# Reading a nanobody interface, side chain by side chain

The target is a DUF1870 family protein from Mobiluncus mulieris, possibly just one domain of it, and the binder is a nanobody of 125 residues.

Target sequence: MTPLEFQAIRQIIGYSVKELADYLGANPSSITRWSSEETPIPTRIETATNTLLQKFIAGVAVAAAGRLPVATTAIEYEPLAEKISAQLGFPVPWFTYRALIGAGMLRLVSAAPIF

Starting design: QVQLVESGGGLVQAGGSLRLSCAASGRTDITYVVGWFRQAPGKEREFVAAIRLDDGSTYYADSVKGRFTISRDNAKNTVYLQMNSLKPEDTAVYYCAASLVGLSSLRKPYLYDYWGQGTQVTVSS

The two are predicted to dock like this:
């Protein structure tokens, strides 16, 4: 996994540096160093980050199928976060929920015939 | 891919002790947390204890604090759950689980990627 790929995965999923650090069990400064080519990415971190990406991709399919509860604001989303996180198998904060919805829409448009 | 095998379950009288073992094999170099969960019939799987493999920090459910101890033997890739002062309410299937992650939510089953088959613990009154 390259530093660019590591940084891009975080941004696609919609995790903050702190959220990814908390998820991986790492310091926030380590997230920055792994993103910037200054230190090699440990095998555990690479594997956990790839696993997180696969869970996100599976979650995009759930969103594209219309199988996620609907929330239009962060306040509406807050009581749903734990249920959706358990359903998808990883922590889904508000920005990650929005990323799932947006990527689900992109998947539907990309699979459809040209309009 | 990590394989986990539990052992040490059985029947014990209230006030007794058991020691559960969780032997790990496969890609144990990527494992960050090992936890124990239990499930009684008709109940959801609940957190019992966890250990971080990087620093040895331990975590316990309130219902088992002071009675149960989680430990590890890195040379054998094995995690133990010493269960003392057992009560009938400890009766359950006990599962070992491993996670690549899980600091902020060690108590949540969905954050554990690998699971053992479970071992039955029965505490008679």
């Amino acid at each position: 996994m390259t530093p660019l790929e590591f940084q891009a995965i975080r941004q696609i999923i919609g995790y903050s540096v702190k959220e990814l650090a908390d998820y991986l069990g790492a310091n926030p400064s380590s997230i920055t160093r792994w993103s910037s080519e200054e230190t090699p990415i440990p095998t555990r971190i690479e594997t956990a980050t790839n696993t997180l990406l696969q869970k996100f991709i599976a979650g995009v399919a759930v969103a594209a199928a219309g199988r996620l509860p609907v929330a239009t604001t962060a306040i509406e989303y807050e009581p749903l976060a734990e249920k959706i996180s358990a359903q998808l198998g990883f922590p889904v904060p508000w920005f990650t929920y929005r990323a799932l919805i947006g990527a689900g829409m992109l998947r539907l448009v990309s699979a459809a015939p040209i309009f | 891919q990590v394989q986990l095998v539990e052992s040490g379950g059985g029947l014990v009288q209230a006030g007794g002790s058991l020691r559960l073992s969780c032997a790990a094999s496969g890609r144990t170099d990527i494992t960050y947390v090992v936890g124990w969960f239990r499930q009684a019939p008709g109940k959801e799987r609940e957190f019992v204890a966890a250990i971080r493999l990087d620093d040895g920090s331990t975590y316990y459910a309130d219902s088992v604090k002071g009675r149960f101890t989680i430990s590890r033997d890195n040379a054998k890739n094995t995690v133990y759950l010493q269960m003392n002062s057992l009560k009938p309410e400890d009766t359950a299937v006990y599962y070992c689980a491993a996670s690549l992650v899980g600091l902020s939510s060690l108590r949540k089953p969905y954050l554990y990627d690998y699971w053992g088959q479970g071992t039955q613990v029965t505490v008679s009154s």

Nothing here is measured in a lab: structures and binding effects are all computational predictions. Numbering runs sequentially along each chain, without an antibody numbering scheme.

The starting design sits on the target through two loops. In CDR1, Ile30 and Tyr32 flank the target's Arg44. In CDR3, Leu100 lies against the same target helix, Val101 and Gly102 meet the target's Tyr23, and Tyr110 and Leu111 cover the target stretch from Ser85 to Pro91. The binder's Lys108 and Asp113 form salt bridges with the target's Glu82 and Lys55, respectively.

Each trial mutates the working design, meaning the best one so far, and is compared with it.

## The contact faces of CDR1 and CDR3

Is the binder weaker or stronger with L111G? Prediction: much weaker. Leu111 in CDR3 rests against the target's Pro91, while glycine makes no lasting contact, and the binder's Lys108 also stops packing against Glu82. Losing a nonpolar side chain and loosening the backbone probably both hurt.

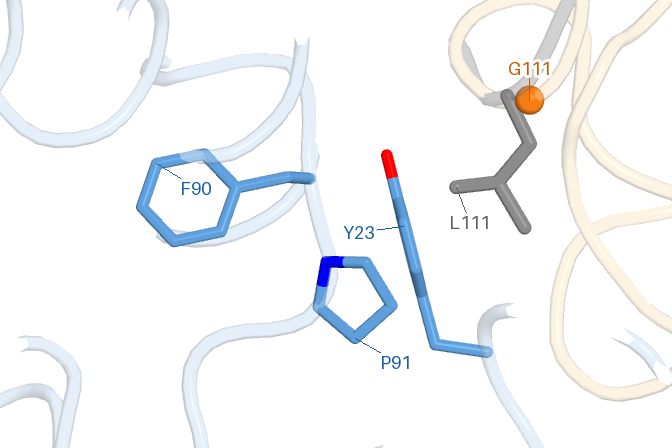
L111G near the target's Tyr23, Phe90 and Pro91, with the old side chain gray, the new one orange and target residues blue. Dashes in these pictures mark polar contacts in a single prediction; the text goes by what most predictions agree on, which may be fewer bonds.

Is binding lower or higher after I30Y? Prediction: far lower. Ile30 fits against the target's Arg44 and Thr47, but with tyrosine the complex has no reliable modelled arrangement. A long aromatic side chain may be too much for this spot on the helix.

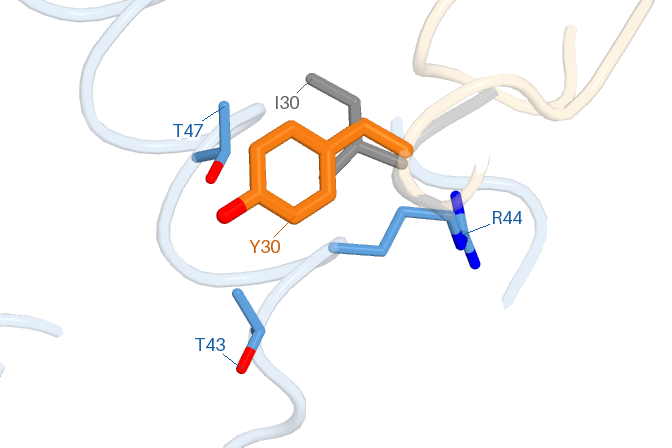
I30Y beside the target's Thr43, Arg44 and Thr47.

How does I30T/Y32V/L103P/Y110F stack up against the working design? Prediction: far behind it. The mutations shrink both CDR1 residues around the target's Arg44, put proline near its Asp22 and remove the hydroxyl from the binder's Tyr110. The variant cannot be placed with confidence, and no single mutation can be blamed.

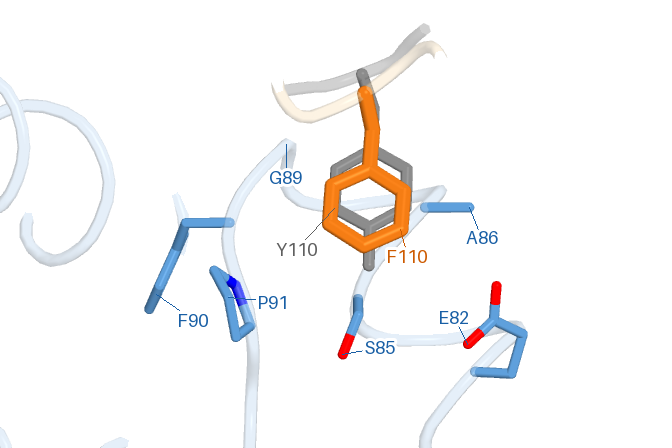
Y110F with the target's Glu82, Ser85, Ala86 and Gly89 to Pro91.

Does D29I/I30F/L100S/Y110N leave binding intact? Prediction: no, it severely impairs binding. Asp29 only grazes the target's Thr43, but Ile30, Leu100 and Tyr110 all supply packing. Enlarging the first of these and making the others small and polar plausibly spoils the fit, though the docking is too uncertain to show how.

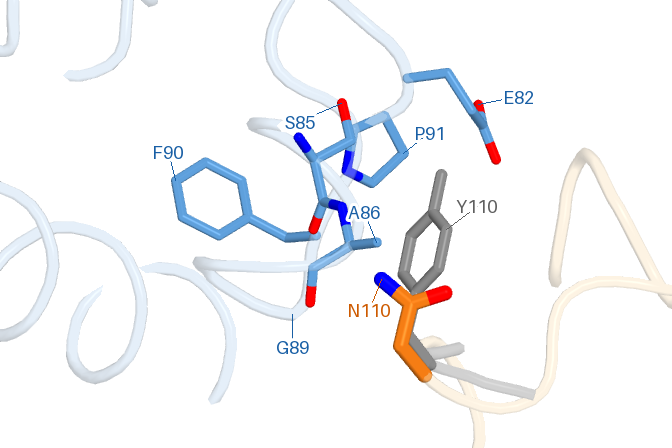
Y110N laid onto the earlier design's pose, near the target's Glu82, Ser85, Ala86 and Gly89 to Pro91.

## The patch from Ser85 to Pro91

Weaker or stronger with Y110V alone? Prediction: much weaker. The binder's Tyr110 spreads over the target's Ser85, Ala86, Gly89 and Phe90, where a helix gives way to a loop. Valine yields no dependable pose, and is probably too short to span that surface.

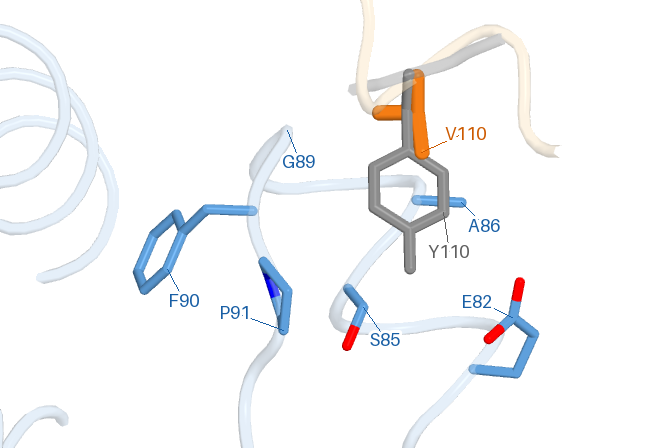
Y110V laid onto the earlier design's pose, by the target's Glu82, Ser85, Ala86 and Gly89 to Pro91.

Does Y110M lower or raise binding? Prediction: it lowers it sharply. Methionine has more reach than valine, yet the binder's position again becomes uncertain. This suggests that the patch, with its small residues and accessible backbone, suits a flat ring better than a flexible hydrophobic chain.

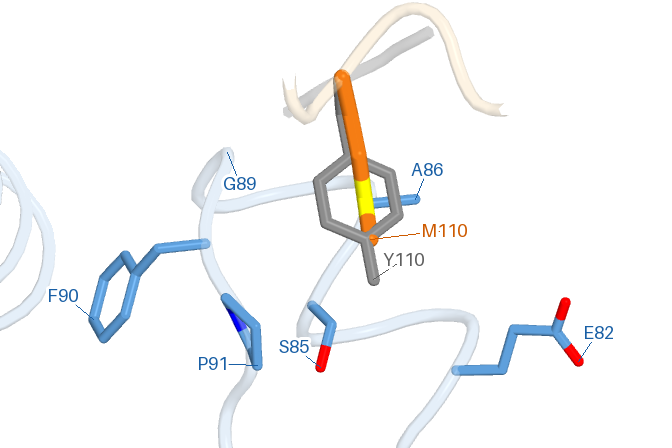
Y110M facing the target's Glu82, Ser85, Ala86 and Gly89 to Pro91.

## Around the Arg44 helix and away from the interface

How does D29A compare with the working design? Prediction: roughly level. Asp29 in CDR1 just brushes the target's Thr43, and alanine has no persistent contact, so the negative charge appears dispensable. The mutation is not kept.

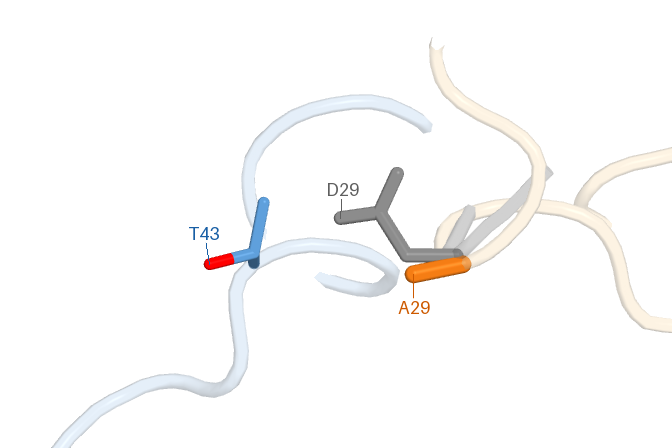
D29A next to the target's Thr43.

Does binding survive Y32D/L100F/V101P/S104A? Prediction: no, it suffers badly. In the working design, Tyr32 contacts the target's Gly25 and Arg44, Leu100 lies on Thr47 and Ala48, Val101 meets Tyr23, and Ser104 skims Asp22. No trustworthy pose emerges for the variant. Proline could distort CDR3 and phenylalanine could crowd the helix, but the effects cannot be separated.

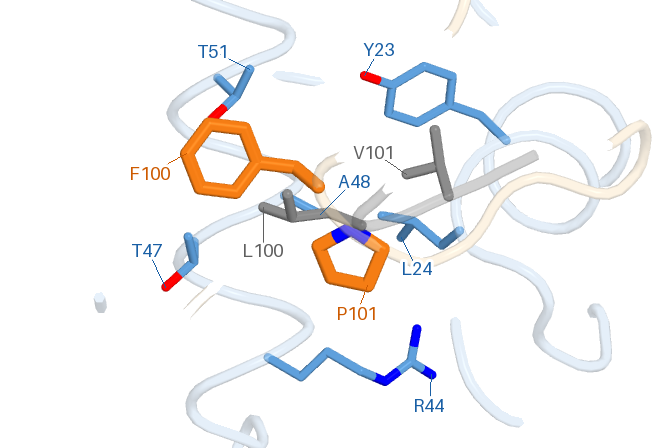
L100F and V101P among the target's Tyr23, Leu24, Arg44, Thr47, Ala48 and Thr51.

Is the binder weaker or stronger with L53W/G56D/L106T/P109S? Prediction: neither. These positions, two in CDR2 and two in CDR3, have no sustained contact with the target before or after, which probably explains the tolerance. The working design stays as it is.

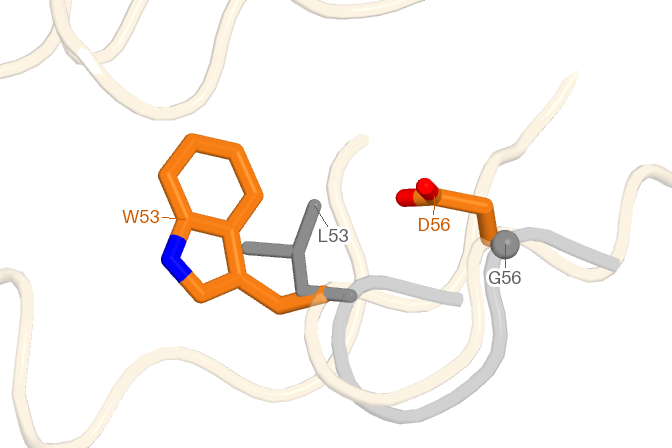
L53W and G56D, with no target residue close enough to draw.

Is binding lower or higher after T31L? Prediction: higher. Neither threonine nor leucine steadily touches the target, so contacts do not explain the gain. Leucine might help shape CDR1 between Ile30 and Tyr32. T31L joins the working design.

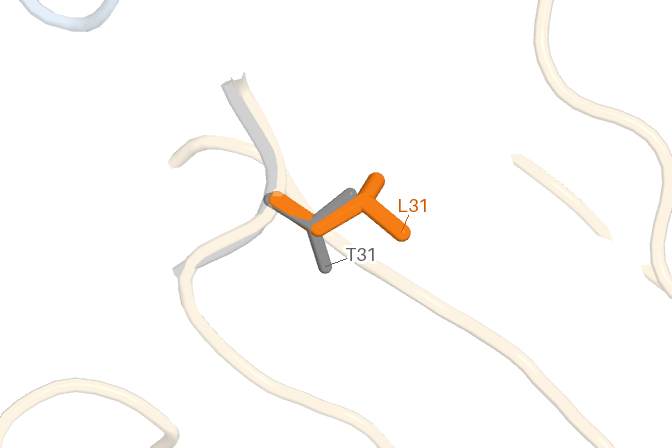
T31L, with no target residue near enough to be shown.

## CDR3 between Tyr23 and Pro91

Where does Y110F on its own stand against the working design? Prediction: behind it. Phenylalanine covers the same target residues as tyrosine and adds Pro91, while the binder's Leu103 picks up the target's Tyr23. However, the binder's Lys108 loses its packing on Glu82. The ring seems sufficient to hold the pose, and the hydroxyl appears to add something, although no hydrogen bond to the target accounts for it.

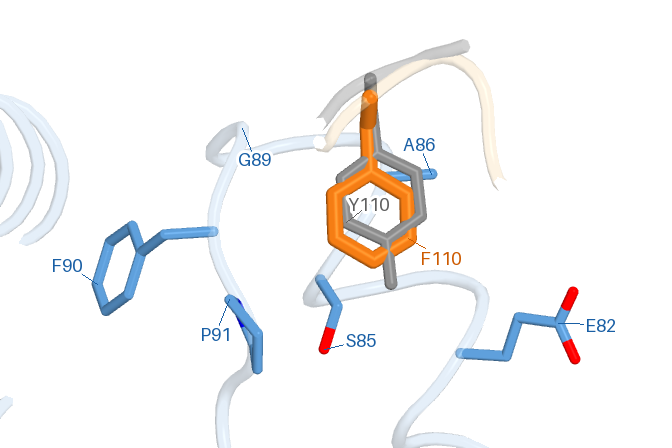
Y110F against the target's Glu82, Ser85, Ala86 and Gly89 to Pro91.

Does G102S leave binding intact? Prediction: no, it greatly impairs binding. The binder's Gly102 shares a backbone hydrogen bond with the target's Tyr23. Serine keeps it, packs on Tyr23 and adds a hydrogen bond to the backbone of Asp22, so the contacts offer no explanation. Perhaps the loop needs a backbone shape that only glycine adopts comfortably.

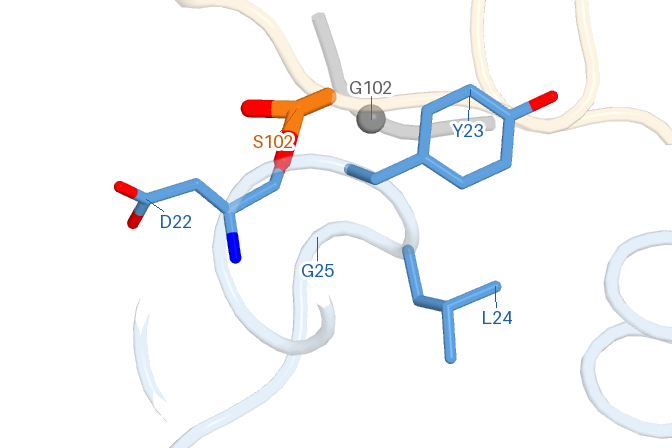
G102S alongside the target's Asp22, Tyr23, Leu24 and Gly25.

Weaker or stronger with L111I? Prediction: much stronger. Isoleucine retains leucine's contact with the target's Pro91 and also reaches Tyr23. Elsewhere, the binder's Val101 gains the target's Leu24, and Leu103 packs on Asp22 with a backbone hydrogen bond, though Tyr32 loses its hydrogen bond to Gly25. Branching closer to the backbone may settle CDR3 into a better fit. L111I is carried forward.

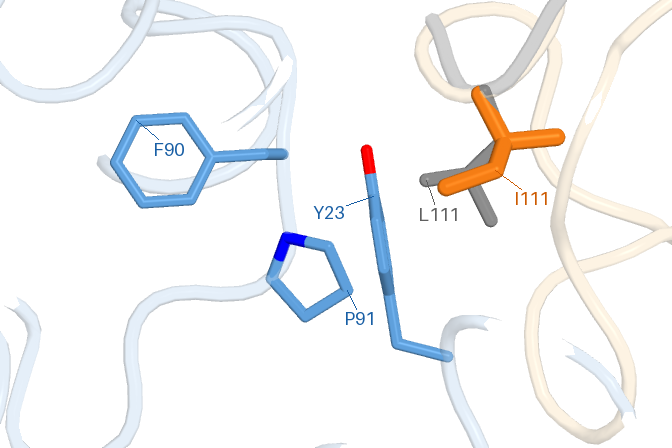
L111I by the target's Tyr23, Phe90 and Pro91.

Does binding fall or rise after S105Y? Prediction: it falls. The binder's Ser105 hardly reaches the target's Pro91, whereas tyrosine packs against it. But Leu103 loses its packing on the target's Asp22, and both Leu103 and Ser104 lose backbone hydrogen bonds to it. In this version of the loop, the ring seems to displace its neighbors.

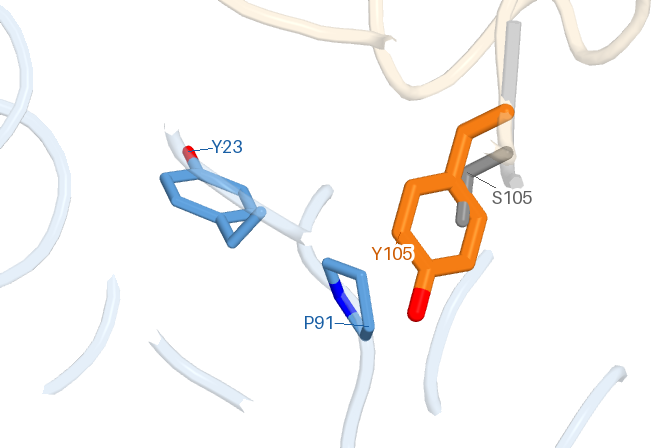
S105Y near the target's Tyr23 and Pro91.

How does V33L/L103G/S105Y/P109A stack up against the working design? Prediction: ahead of it. Tyr105 now lies against the target's Tyr23 and Pro91, both of which Ile111 lets go. Gly103 gives up leucine's hold on Asp22 and only skirts the target, while binder positions 33 and 109 remain out of steady contact. Since S105Y alone is unfavorable, its companions matter. Glycine may free the loop to accommodate the ring, but no variant isolates that effect. All four mutations are kept.

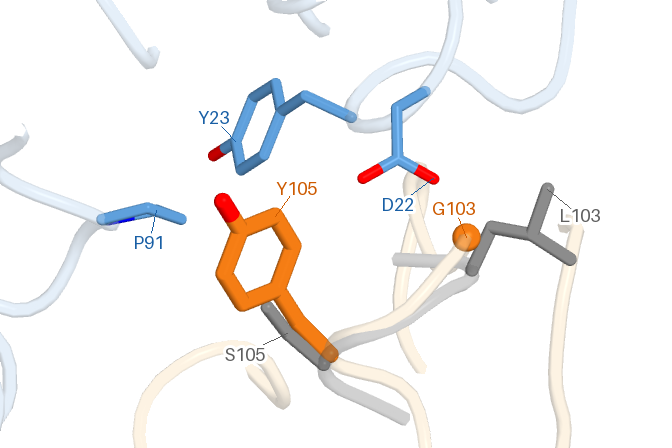
L103G and S105Y with the target's Asp22, Tyr23 and Pro91.

## The tyrosines facing Arg44 and Phe90

Is binding preserved with Y32D? Prediction: no, it is impaired. Aspartate forms a salt bridge with the target's Arg44 but gives up tyrosine's packing on Gly25. The binder also loses Ile30's contact with Arg44 and Gly102's hydrogen bond to Tyr23. A charge pair that must compete with water apparently cannot repay those losses.

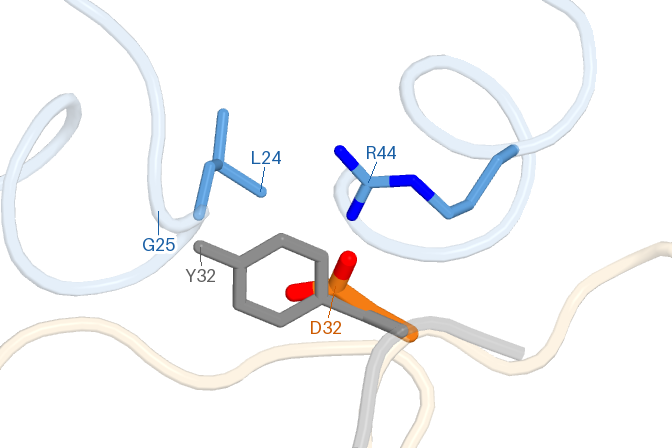
Y32D near the target's Leu24, Gly25 and Arg44.

Is the binder weaker or stronger with Y110G? Prediction: much weaker. Tyr110 by now covers the target's Ser85, Ala86, Gly89, Phe90 and Pro91. Glycine makes only glancing contact with Lys55 and Gly89, and the binder's Lys108 no longer packs on Glu82. Leaving the patch uncovered is the likely cost.

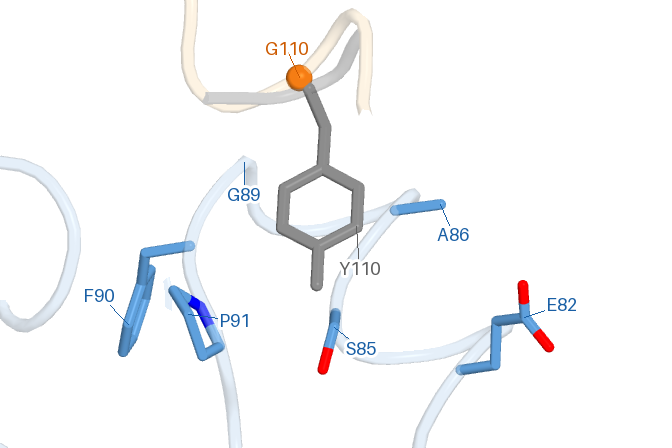
Y110G opposite the target's Glu82, Ser85, Ala86 and Gly89 to Pro91.

## What this target wants from a binder

The best design overall carries T31L/V33L/L103G/S105Y/P109A/L111I. It is predicted to bind far better than the starting design, with a confidently modelled interface.

Final design: QVQLVESGGGLVQAGGSLRLSCAASGRTDILYLVGWFRQAPGKEREFVAAIRLDDGSTYYADSVKGRFTISRDNAKNTVYLQMNSLKPEDTAVYYCAASLVGGSYLRKAYIYDYWGQGTQVTVSS

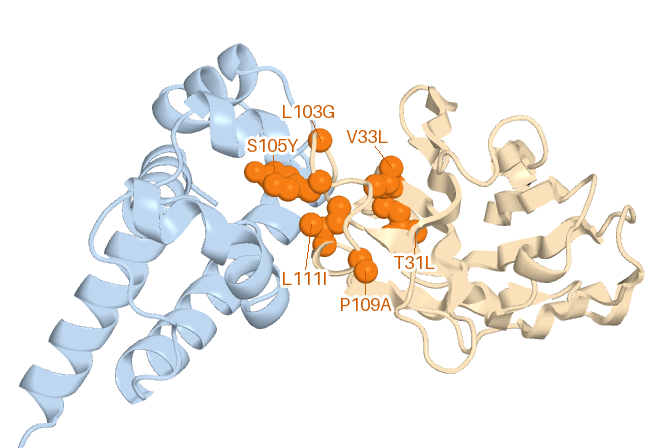
The whole final complex, with the target pale blue, the binder pale orange and side chains that differ from the start as orange spheres.

The predictions favor an aromatic ring at binder position 110, preferably tyrosine, over the target's Ser85 to Pro91 patch. Around the target's Arg44, they favor keeping the compact, nonpolar Ile30 and the ring of Tyr32. Along the target's Asp22 to Leu24, they favor glycine at binder position 102. Isoleucine is preferred at 111, even though it ends up without its direct packing, and Tyr105 bridges the target's Tyr23 and Pro91 profitably only with its accompanying mutations.

The modelled interface also rests on the binder's Leu100 against Thr47 and Ala48, Val101 against Tyr23 and Leu24, Ser104 hydrogen-bonded to Asp22, and salt bridges from Lys108 to Glu82 and Asp113 to Lys55. None of these is mutated alone, so their individual worth is unknown.

The predictions argue against a small or flexible residue at binder position 110, glycine at 111, a bulky tyrosine at 30, serine at 102 and aspartate at 32. They also discourage chasing single contacts: a new hydrogen bond or salt bridge can accompany weaker predicted binding, so each mutation is best judged by what happens to the whole loop.